Design review of an antibody Fv against a Fusarium H-type lectin domain-containing protein

Target sequence: MEVNAKTYSQGHFEGTVWDTKHGSIGEVEAGKGVITRYADGRPTRFTFKTKFDRPPRLQITPLFIDPKSASKQFWIYHLAPSGDQAVDESGFYLKCYGETGLSIQSEYFATAIYTVGDD

Starting Fv: VH: QVQLQESGPGLVKPSETLSLTCTVSGFSISSYTLHWVRQAPGKGLEWLGVIDIFGDTFYNTPFTSRLTISVDTSKNQFSLKLSSVTAADTAVYYCARSDMGGLDHWGQGTLVTVSS VL: EIVLTQSPDFQSVTPKEKVTITCRASQSVGHRLHWYQQKPDQSPKLLIKHASTLESGIPSRFSGSGSGTDFTLTINSLEAEDAATYYCQQNYDYPKTFGQGTKLEIK

A model of the two together, with the target as the first chain:
Amino acid sequence: MEVNAKTYSQGHFEGTVWDTKHGSIGEVEAGKGVITRYADGRPTRFTFKTKFDRPPRLQITPLFIDPKSASKQFWIYHLAPSGDQAVDESGFYLKCYGETGLSIQSEYFATAIYTVGDD
Amino acid sequence: QVQLQESGPGLVKPSETLSLTCTVSGFSISSYTLHWVRQAPGKGLEWLGVIDIFGDTFYNTPFTSRLTISVDTSKNQFSLKLSSVTAADTAVYYCARSDMGGLDHWGQGTLVTVSS
Amino acid sequence: EIVLTQSPDFQSVTPKEKVTITCRASQSVGHRLHWYQQKPDQSPKLLIKHASTLESGIPSRFSGSGSGTDFTLTINSLEAEDAATYYCQQNYDYPKTFGQGTKLEIK
Repeated sequence: MEVNAKTYSQGHFEGTVWDTKHGSIGEVEAGKGVITRYADGRPTRFTFKTKFDRPPRLQITPLFIDPKSASKQFWIYHLAPSGDQAVDESGFYLKCYGETGLSIQSEYFATAIYTVGDD
Repeated sequence: QVQLQESGPGLVKPSETLSLTCTVSGFSISSYTLHWVRQAPGKGLEWLGVIDIFGDTFYNTPFTSRLTISVDTSKNQFSLKLSSVTAADTAVYYCARSDMGGLDHWGQGTLVTVSS
Repeated sequence: EIVLTQSPDFQSVTPKEKVTITCRASQSVGHRLHWYQQKPDQSPKLLIKHASTLESGIPSRFSGSGSGTDFTLTINSLEAEDAATYYCQQNYDYPKTFGQGTKLEIK
């Protein structure tokens, strides 16, 4: 199984998941963005460039914490408005909990496998 | 079984504060996002606001200065206070919850009339 | 804020006919649109979540479709008990908003 790039640009990647036996069996996207701790507590929306057929699986990697804040803590929750499912076919929401005004650089990797006759 | 029930005075004088409590059973209010919705007689549904599982509140634009939603987890209750009411605030008030989707459980509603 | 506009406002329908109600959003809400039924003197009842997912216990004659800005609720064979007011509601962003409602009556 391999990932074949469809597009590549600065900090962003879109590709297909390939199986030699079945051809294209899925889609992937890697990107980045900023998760913000908004004062009113609303979540941050991330929008995919890929149009997934189903909500993809997400991996989130926070990349930056202000180095001058040695004791700062934060939590990242998959939470959409009104407690809805965080991930959909066009994007996802993340809520940052912690000190108001925190901005966290993050990378994400979204993967959808479209299995044949098995789901 | 999941139940929500609104309670509070059915009559409120203009300029006073409308205060309602939603008592729930069959679930913990700390695990769900909790909403208030109202419906003026003969009119449609109007979303008032929400309190999420972290205690953050989000109010509909016309109500941001007048509405307070709060929780009392020890009583499994959440409440609504709407200040400076007028006749336009006469409505049936519903509490509701959501879980990963729409408003899946609603109270029966309580009519509040704003009248001198 | 996201405005939802339903059409029609009112419809008188013969039993066993197909009924279509539309909801248009002022901006894309993806699939984060829900449909509710409200019978006279009752609380609203969730019918369909996420544009097309039928809530447990709702008859299969109800279906939903659409994404983005244009959504449709369909009742394939109207029954007398389906006389009610129907609302769409978006869950994409705050503030949450409802459509103005569509009232169905039986001829």

The site centered on the target loop from L79 to E89, which includes the acidic D84 and D88. Strand residues Y77, Y93 and K95 and a second loop at D40 to R42 also met the starting Fv. Numbering is sequential along each chain. Binder residues are always marked heavy or light, and all others belong to the target.

All structures and outcomes here were computed predictions, untested by experiment. Each mutant was made from the best design so far, called the reference, and compared with it.

1. Light N91V replaced a CDR-L3 asparagine that hydrogen-bonded to target S82 and D84. Predicted affinity fell sharply, and the starting design remained the reference. The mutant could not be placed reliably on the target. Valine's branched, nonpolar side chain can make neither hydrogen bond, which probably accounted for the loss.

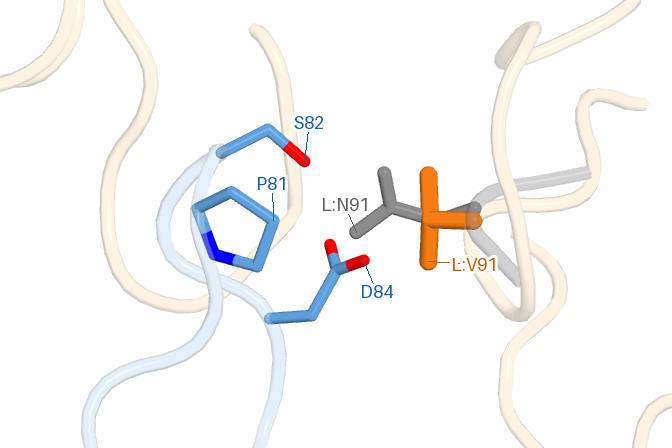
Light N91V is shown with the old side chain in gray, the new one in orange, and target P81, S82 and D84 in blue. Only one of the repeated predictions is pictured each time, with dashes for its possible hydrogen bonds; the discussion ignores those that don't recur across predictions.

2. Light H50Q changed a CDR-L2 histidine that hydrogen-bonded to target D84 and lay against D84 and Q85. The swap was predicted to diminish binding greatly and was dropped. No dependable model of the complex emerged. Glutamine can also donate hydrogen bonds, so the shape and rigidity of the histidine ring may have mattered as much as its polarity.

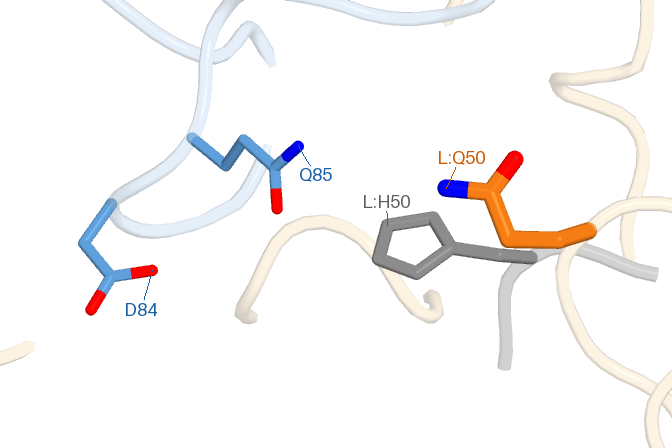
Light H50Q is shown beside target D84 and Q85.

3. Light Y92F removed the hydroxyl from a CDR-L3 tyrosine whose backbone hydrogen-bonded to target Y93. Predicted affinity rose, and this mutant became the reference. Phenylalanine kept the backbone bond and rested against target R45, perhaps because the less polar ring sat more easily along the arginine. Contacts were lost elsewhere, including the backbone bond from heavy M100 to target G83, so the structure explained the gain only in part.

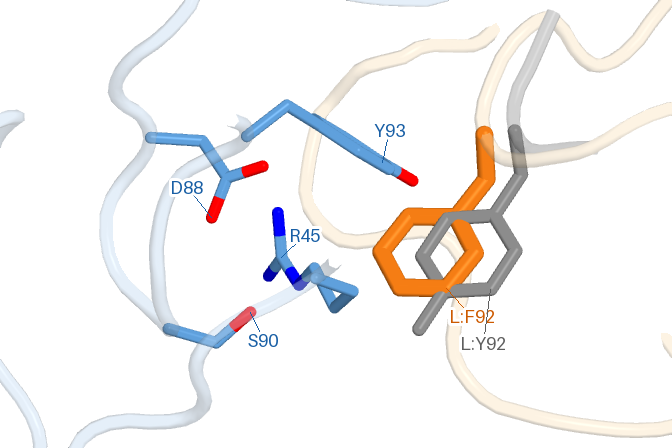
Light Y92F appears with target R45, D88, S90 and Y93.

4. Heavy G101H put a ring on a CDR-H3 glycine that only grazed target S82, G83 and D84. The mutant underperformed badly in silico and was set aside. Its binding mode was uncertain. There was probably no room for a side chain so close to the target loop, or CDR-H3 needed a backbone shape that glycine adopts most readily.

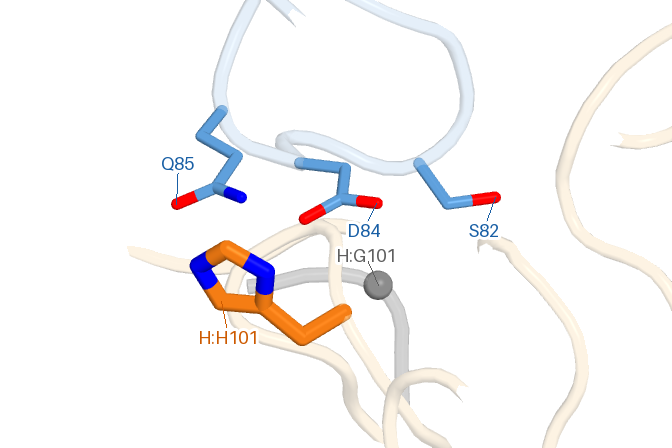
Heavy G101H is laid onto the earlier design's pose, with target S82, D84 and Q85.

5. Light R32K altered a CDR-L1 arginine that formed salt bridges with target D84 and D88, hydrogen-bonded to the backbone of Q85 and A86, and touched Y93. It also lay near the like-charged R45. The swap was predicted to be very harmful, so arginine stayed. The mutant gave no trustworthy complex. Lysine keeps the charge, which suggested that the loop needed arginine's flat guanidinium group, able to donate hydrogen bonds in several directions at once.

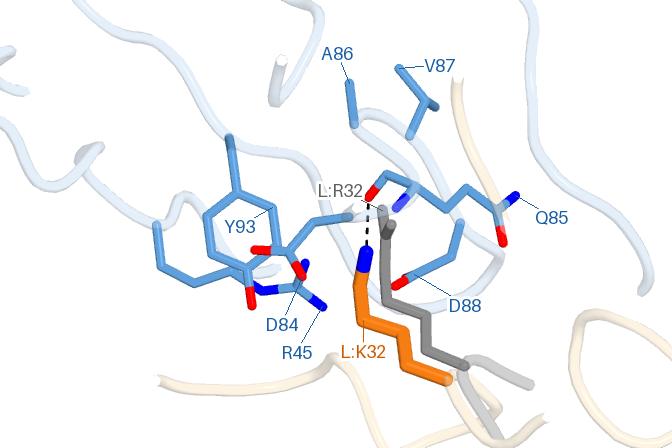
Light R32K is drawn among target R45, D84 to D88, and Y93.

6. Light Y94M exchanged a CDR-L3 tyrosine that leaned on target P81 and hydrogen-bonded to the S82 backbone. The mutant was inferior by the score and was not kept. Methionine touched P81 and S82, while heavy T33 and heavy H35 gained contacts with the same loop. These apparently did not make up for the tyrosine's hydrogen bond and the fit of its ring against proline.

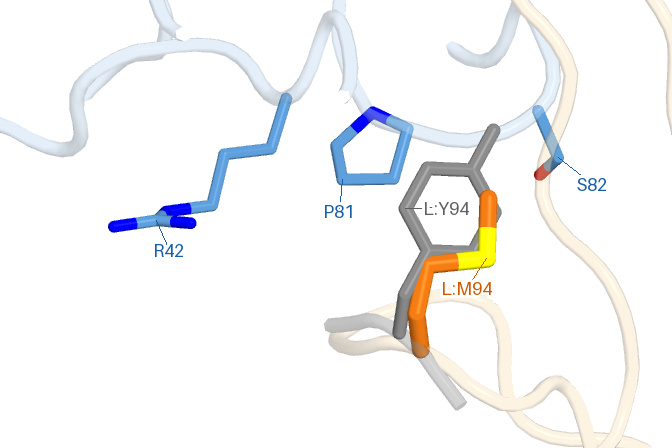
Light Y94M is shown with target R42, P81 and S82.

7. Heavy D56F replaced a CDR-H2 aspartate that made a salt bridge with target K95 and a hydrogen bond with Y97. Predicted affinity fell steeply, leaving the reference unchanged. The model could not settle on a placement. The likely cause was that a bulky, uncharged ring could supply neither polar interaction.

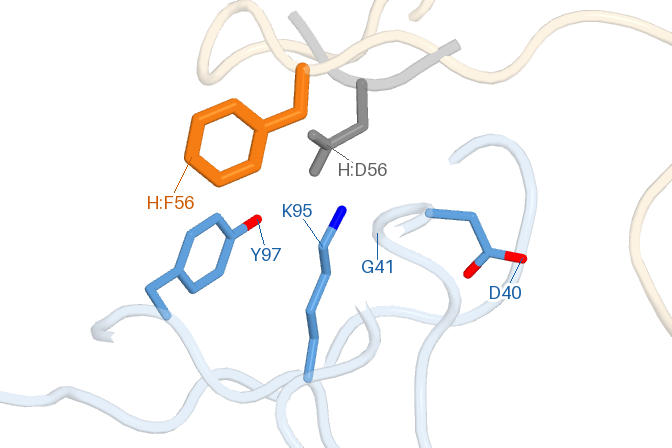
Heavy D56F appears beside target D40, G41, K95 and Y97.

8. Heavy F58N changed a CDR-H2 phenylalanine that lay across target D40, G41 and R42. The swap was predicted to boost binding and joined light Y92F in the reference. Asparagine hydrogen-bonded to the D40 backbone, and a small amide plausibly suited this polar loop better than a hydrophobic ring. Its neighbors also adjusted: heavy D52 gained a hydrogen bond to target Y97, heavy I53 reached Y77, and heavy F54 lost touch with L79 and K95.

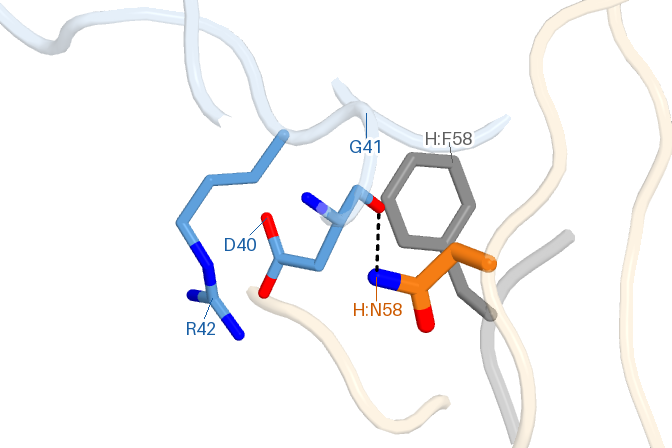
Heavy F58N is drawn with target D40, G41 and R42.

9. Heavy F54R introduced a charge where a CDR-H2 phenylalanine sat against target W75, Y77 and Y97. By the score the mutant was far inferior, and it was discarded. Its contacts could not be read with confidence. Arginine probably gave up nonpolar packing on this aromatic patch while bringing a positive charge close to target K95.

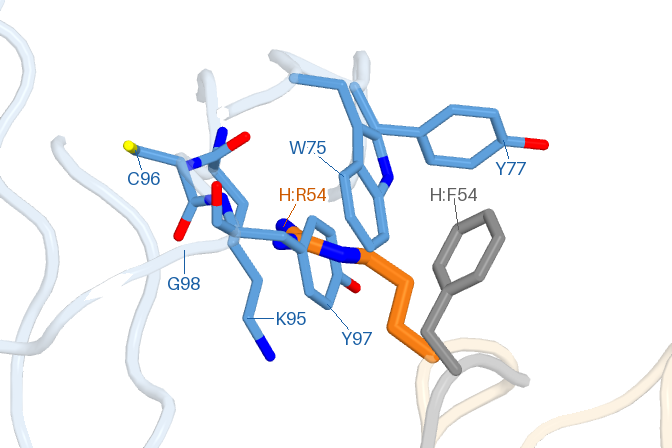
Heavy F54R is laid onto the earlier design's pose, with target residues including W75, Y77, K95 and Y97.

10. Heavy T33F enlarged a CDR-H1 threonine that touched target S82. Predicted affinity fell, and threonine was retained. The ring spread over L79, P81, S82 and G83, but light H50 lost its hydrogen bond to D84, and CDR-H2 lost contacts with W75 and Y77. The added bulk seemed to gain local packing at the expense of the surrounding fit.

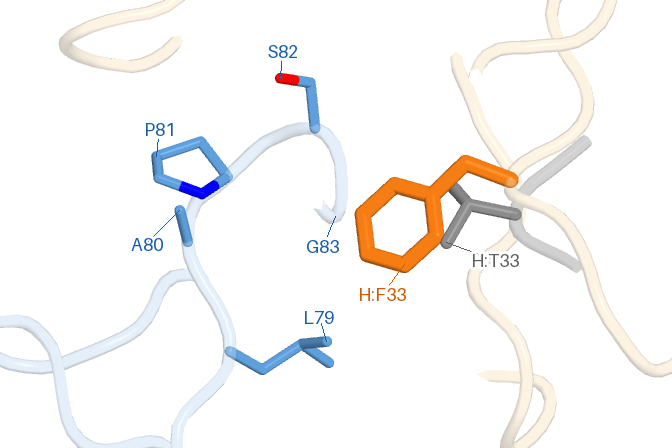
Heavy T33F is shown along target L79 to G83.

11. Heavy F54L put an aliphatic side chain in place of the ring that met target W75, Y77 and Y97. The swap was predicted to be harmless but brought no clear gain, so the reference stood. Leucine contacted Y77, L79 and K95, and heavy I53 reached L79, while heavy D52 and heavy D56 lost contacts with Y97. One set of contacts appeared to substitute for another, suggesting that the position did not need an aromatic ring.

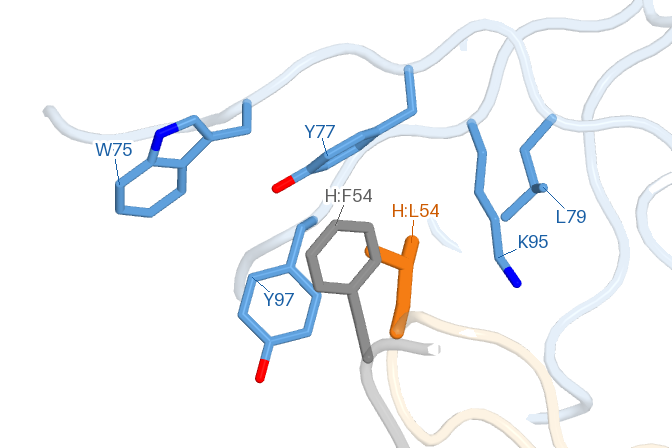
Heavy F54L appears with target W75, Y77, L79, K95 and Y97.

12. Heavy M100I replaced a CDR-H3 methionine that rested on target Q85. Predicted affinity was about the same, and methionine stayed. Isoleucine also rested on Q85, and light H50 added packing against D84. Either nonpolar side chain seemed able to provide this modest contact.

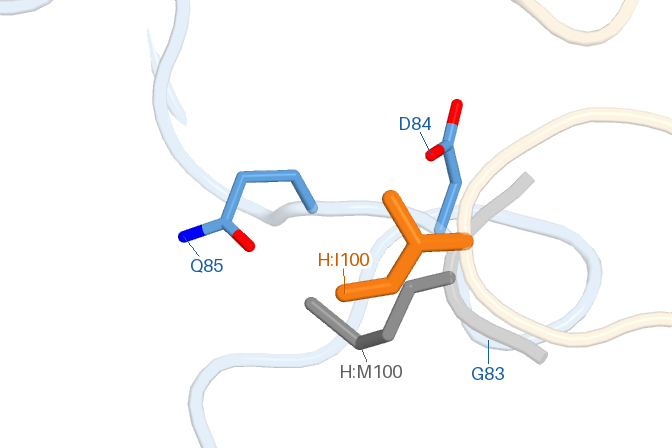
Heavy M100I is drawn beside target G83, D84 and Q85.

13. Heavy F54L/light K96L changed both the phenylalanine on target W75, Y77 and Y97 and a CDR-L3 lysine that touched P81. The pair outperformed the reference in silico, and both swaps were carried forward. Heavy L54 again met Y77, L79 and K95. Light L96 only brushed S82, but heavy H35 and heavy S98 gained hydrogen bonds to that serine. Since heavy F54L alone had been neutral, the gain pointed to light K96L, at least in this pairing. Removing a charge beside the loop may have let S82 settle against the heavy chain.

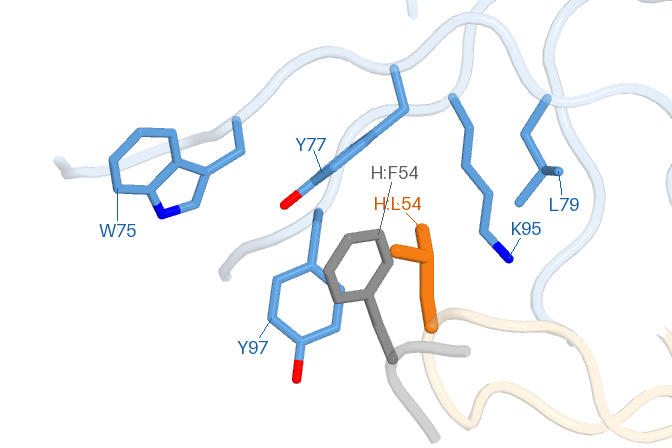
The heavy F54L swap of this pair is shown with target W75, Y77, L79, K95 and Y97.

14. Heavy T33F was made on the updated reference, where threonine still touched target S82. It was predicted to diminish binding severely and was rejected. This time no reliable complex was obtained. As in mutant 10, the ring probably crowded the loop, and the added hydrogen bonds around S82 may have left less freedom to accommodate it.

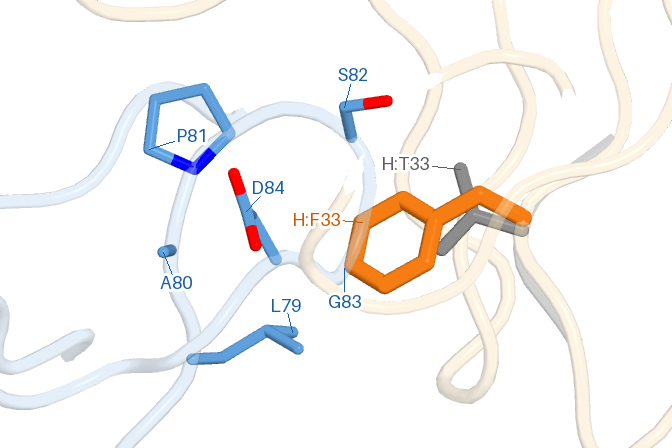
Heavy T33F is laid onto the earlier design's pose, with target L79 to D84.

15. Heavy L54R replaced the leucine lying against target Y77, L79 and K95. The mutant underperformed by a wide margin in silico, and leucine remained. Arginine touched Y77 and Y97, but the Fv shifted, breaking hydrogen bonds from heavy H35 and heavy S98 to S82 and parting heavy D56 from G41. Together with mutant 9, this suggested that a positive side chain was poorly suited to the nonpolar patch beside K95.

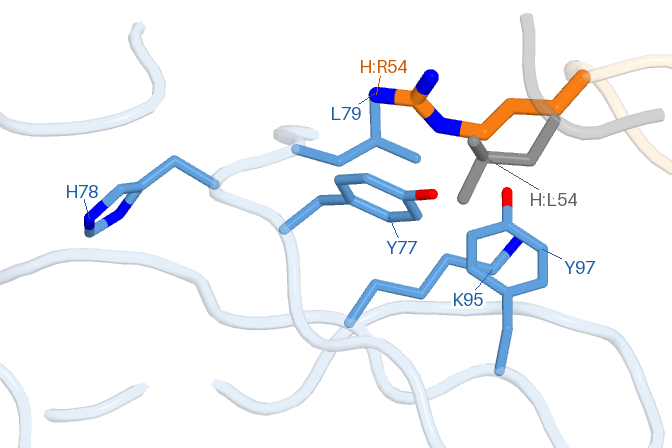
Heavy L54R appears with target Y77, H78, L79, K95 and Y97.

The best design overall was mutant 13, which carried heavy F54L/F58N and light Y92F/K96L. It was far superior to the start by the score, and its interface was predicted with confidence.

Final Fv: VH: QVQLQESGPGLVKPSETLSLTCTVSGFSISSYTLHWVRQAPGKGLEWLGVIDILGDTNYNTPFTSRLTISVDTSKNQFSLKLSSVTAADTAVYYCARSDMGGLDHWGQGTLVTVSS VL: EIVLTQSPDFQSVTPKEKVTITCRASQSVGHRLHWYQQKPDQSPKLLIKHASTLESGIPSRFSGSGSGTDFTLTINSLEAEDAATYYCQQNFDYPLTFGQGTKLEIK

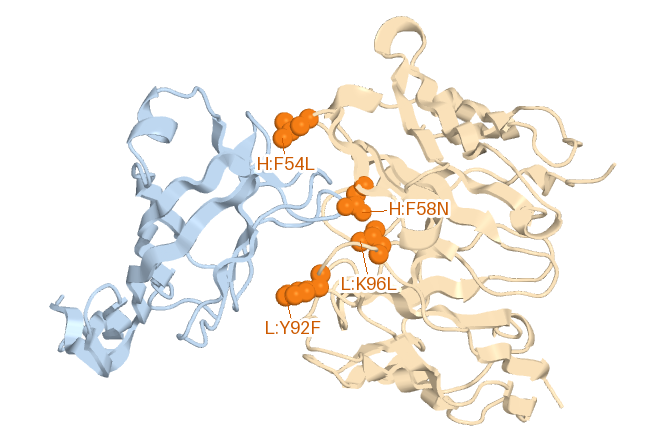
The whole final complex is shown with the target in pale blue, the binder in pale orange, and the side chains that differ from the start as orange spheres.

The predictions favored a binder that held the target's S82 to D88 stretch with precise polar contacts. Light R32, light H50 and light N91 converged on D84, and even conservative swaps at the first two were very costly. Target S82 took hydrogen bonds from heavy H35, heavy S98 and light Y94, where tyrosine was preferred to methionine. Next to this loop, threonine at heavy 33 and glycine at heavy 101 were favored over bulky rings, while heavy 100 accepted methionine or isoleucine.

Around that core, the best design paired target K95 with the acidic heavy D52 and heavy D56, and covered the Y77 patch from heavy 54, where leucine and phenylalanine both served. The predictions also favored a small polar asparagine at heavy 58 by the D40 backbone, phenylalanine at light 92 against R45, and leucine over lysine at light 96, tested only alongside heavy L54. They argued against arginine at heavy 54, added bulk against the central loop, and nonpolar replacements for the polar contacts at light 91 and heavy 56.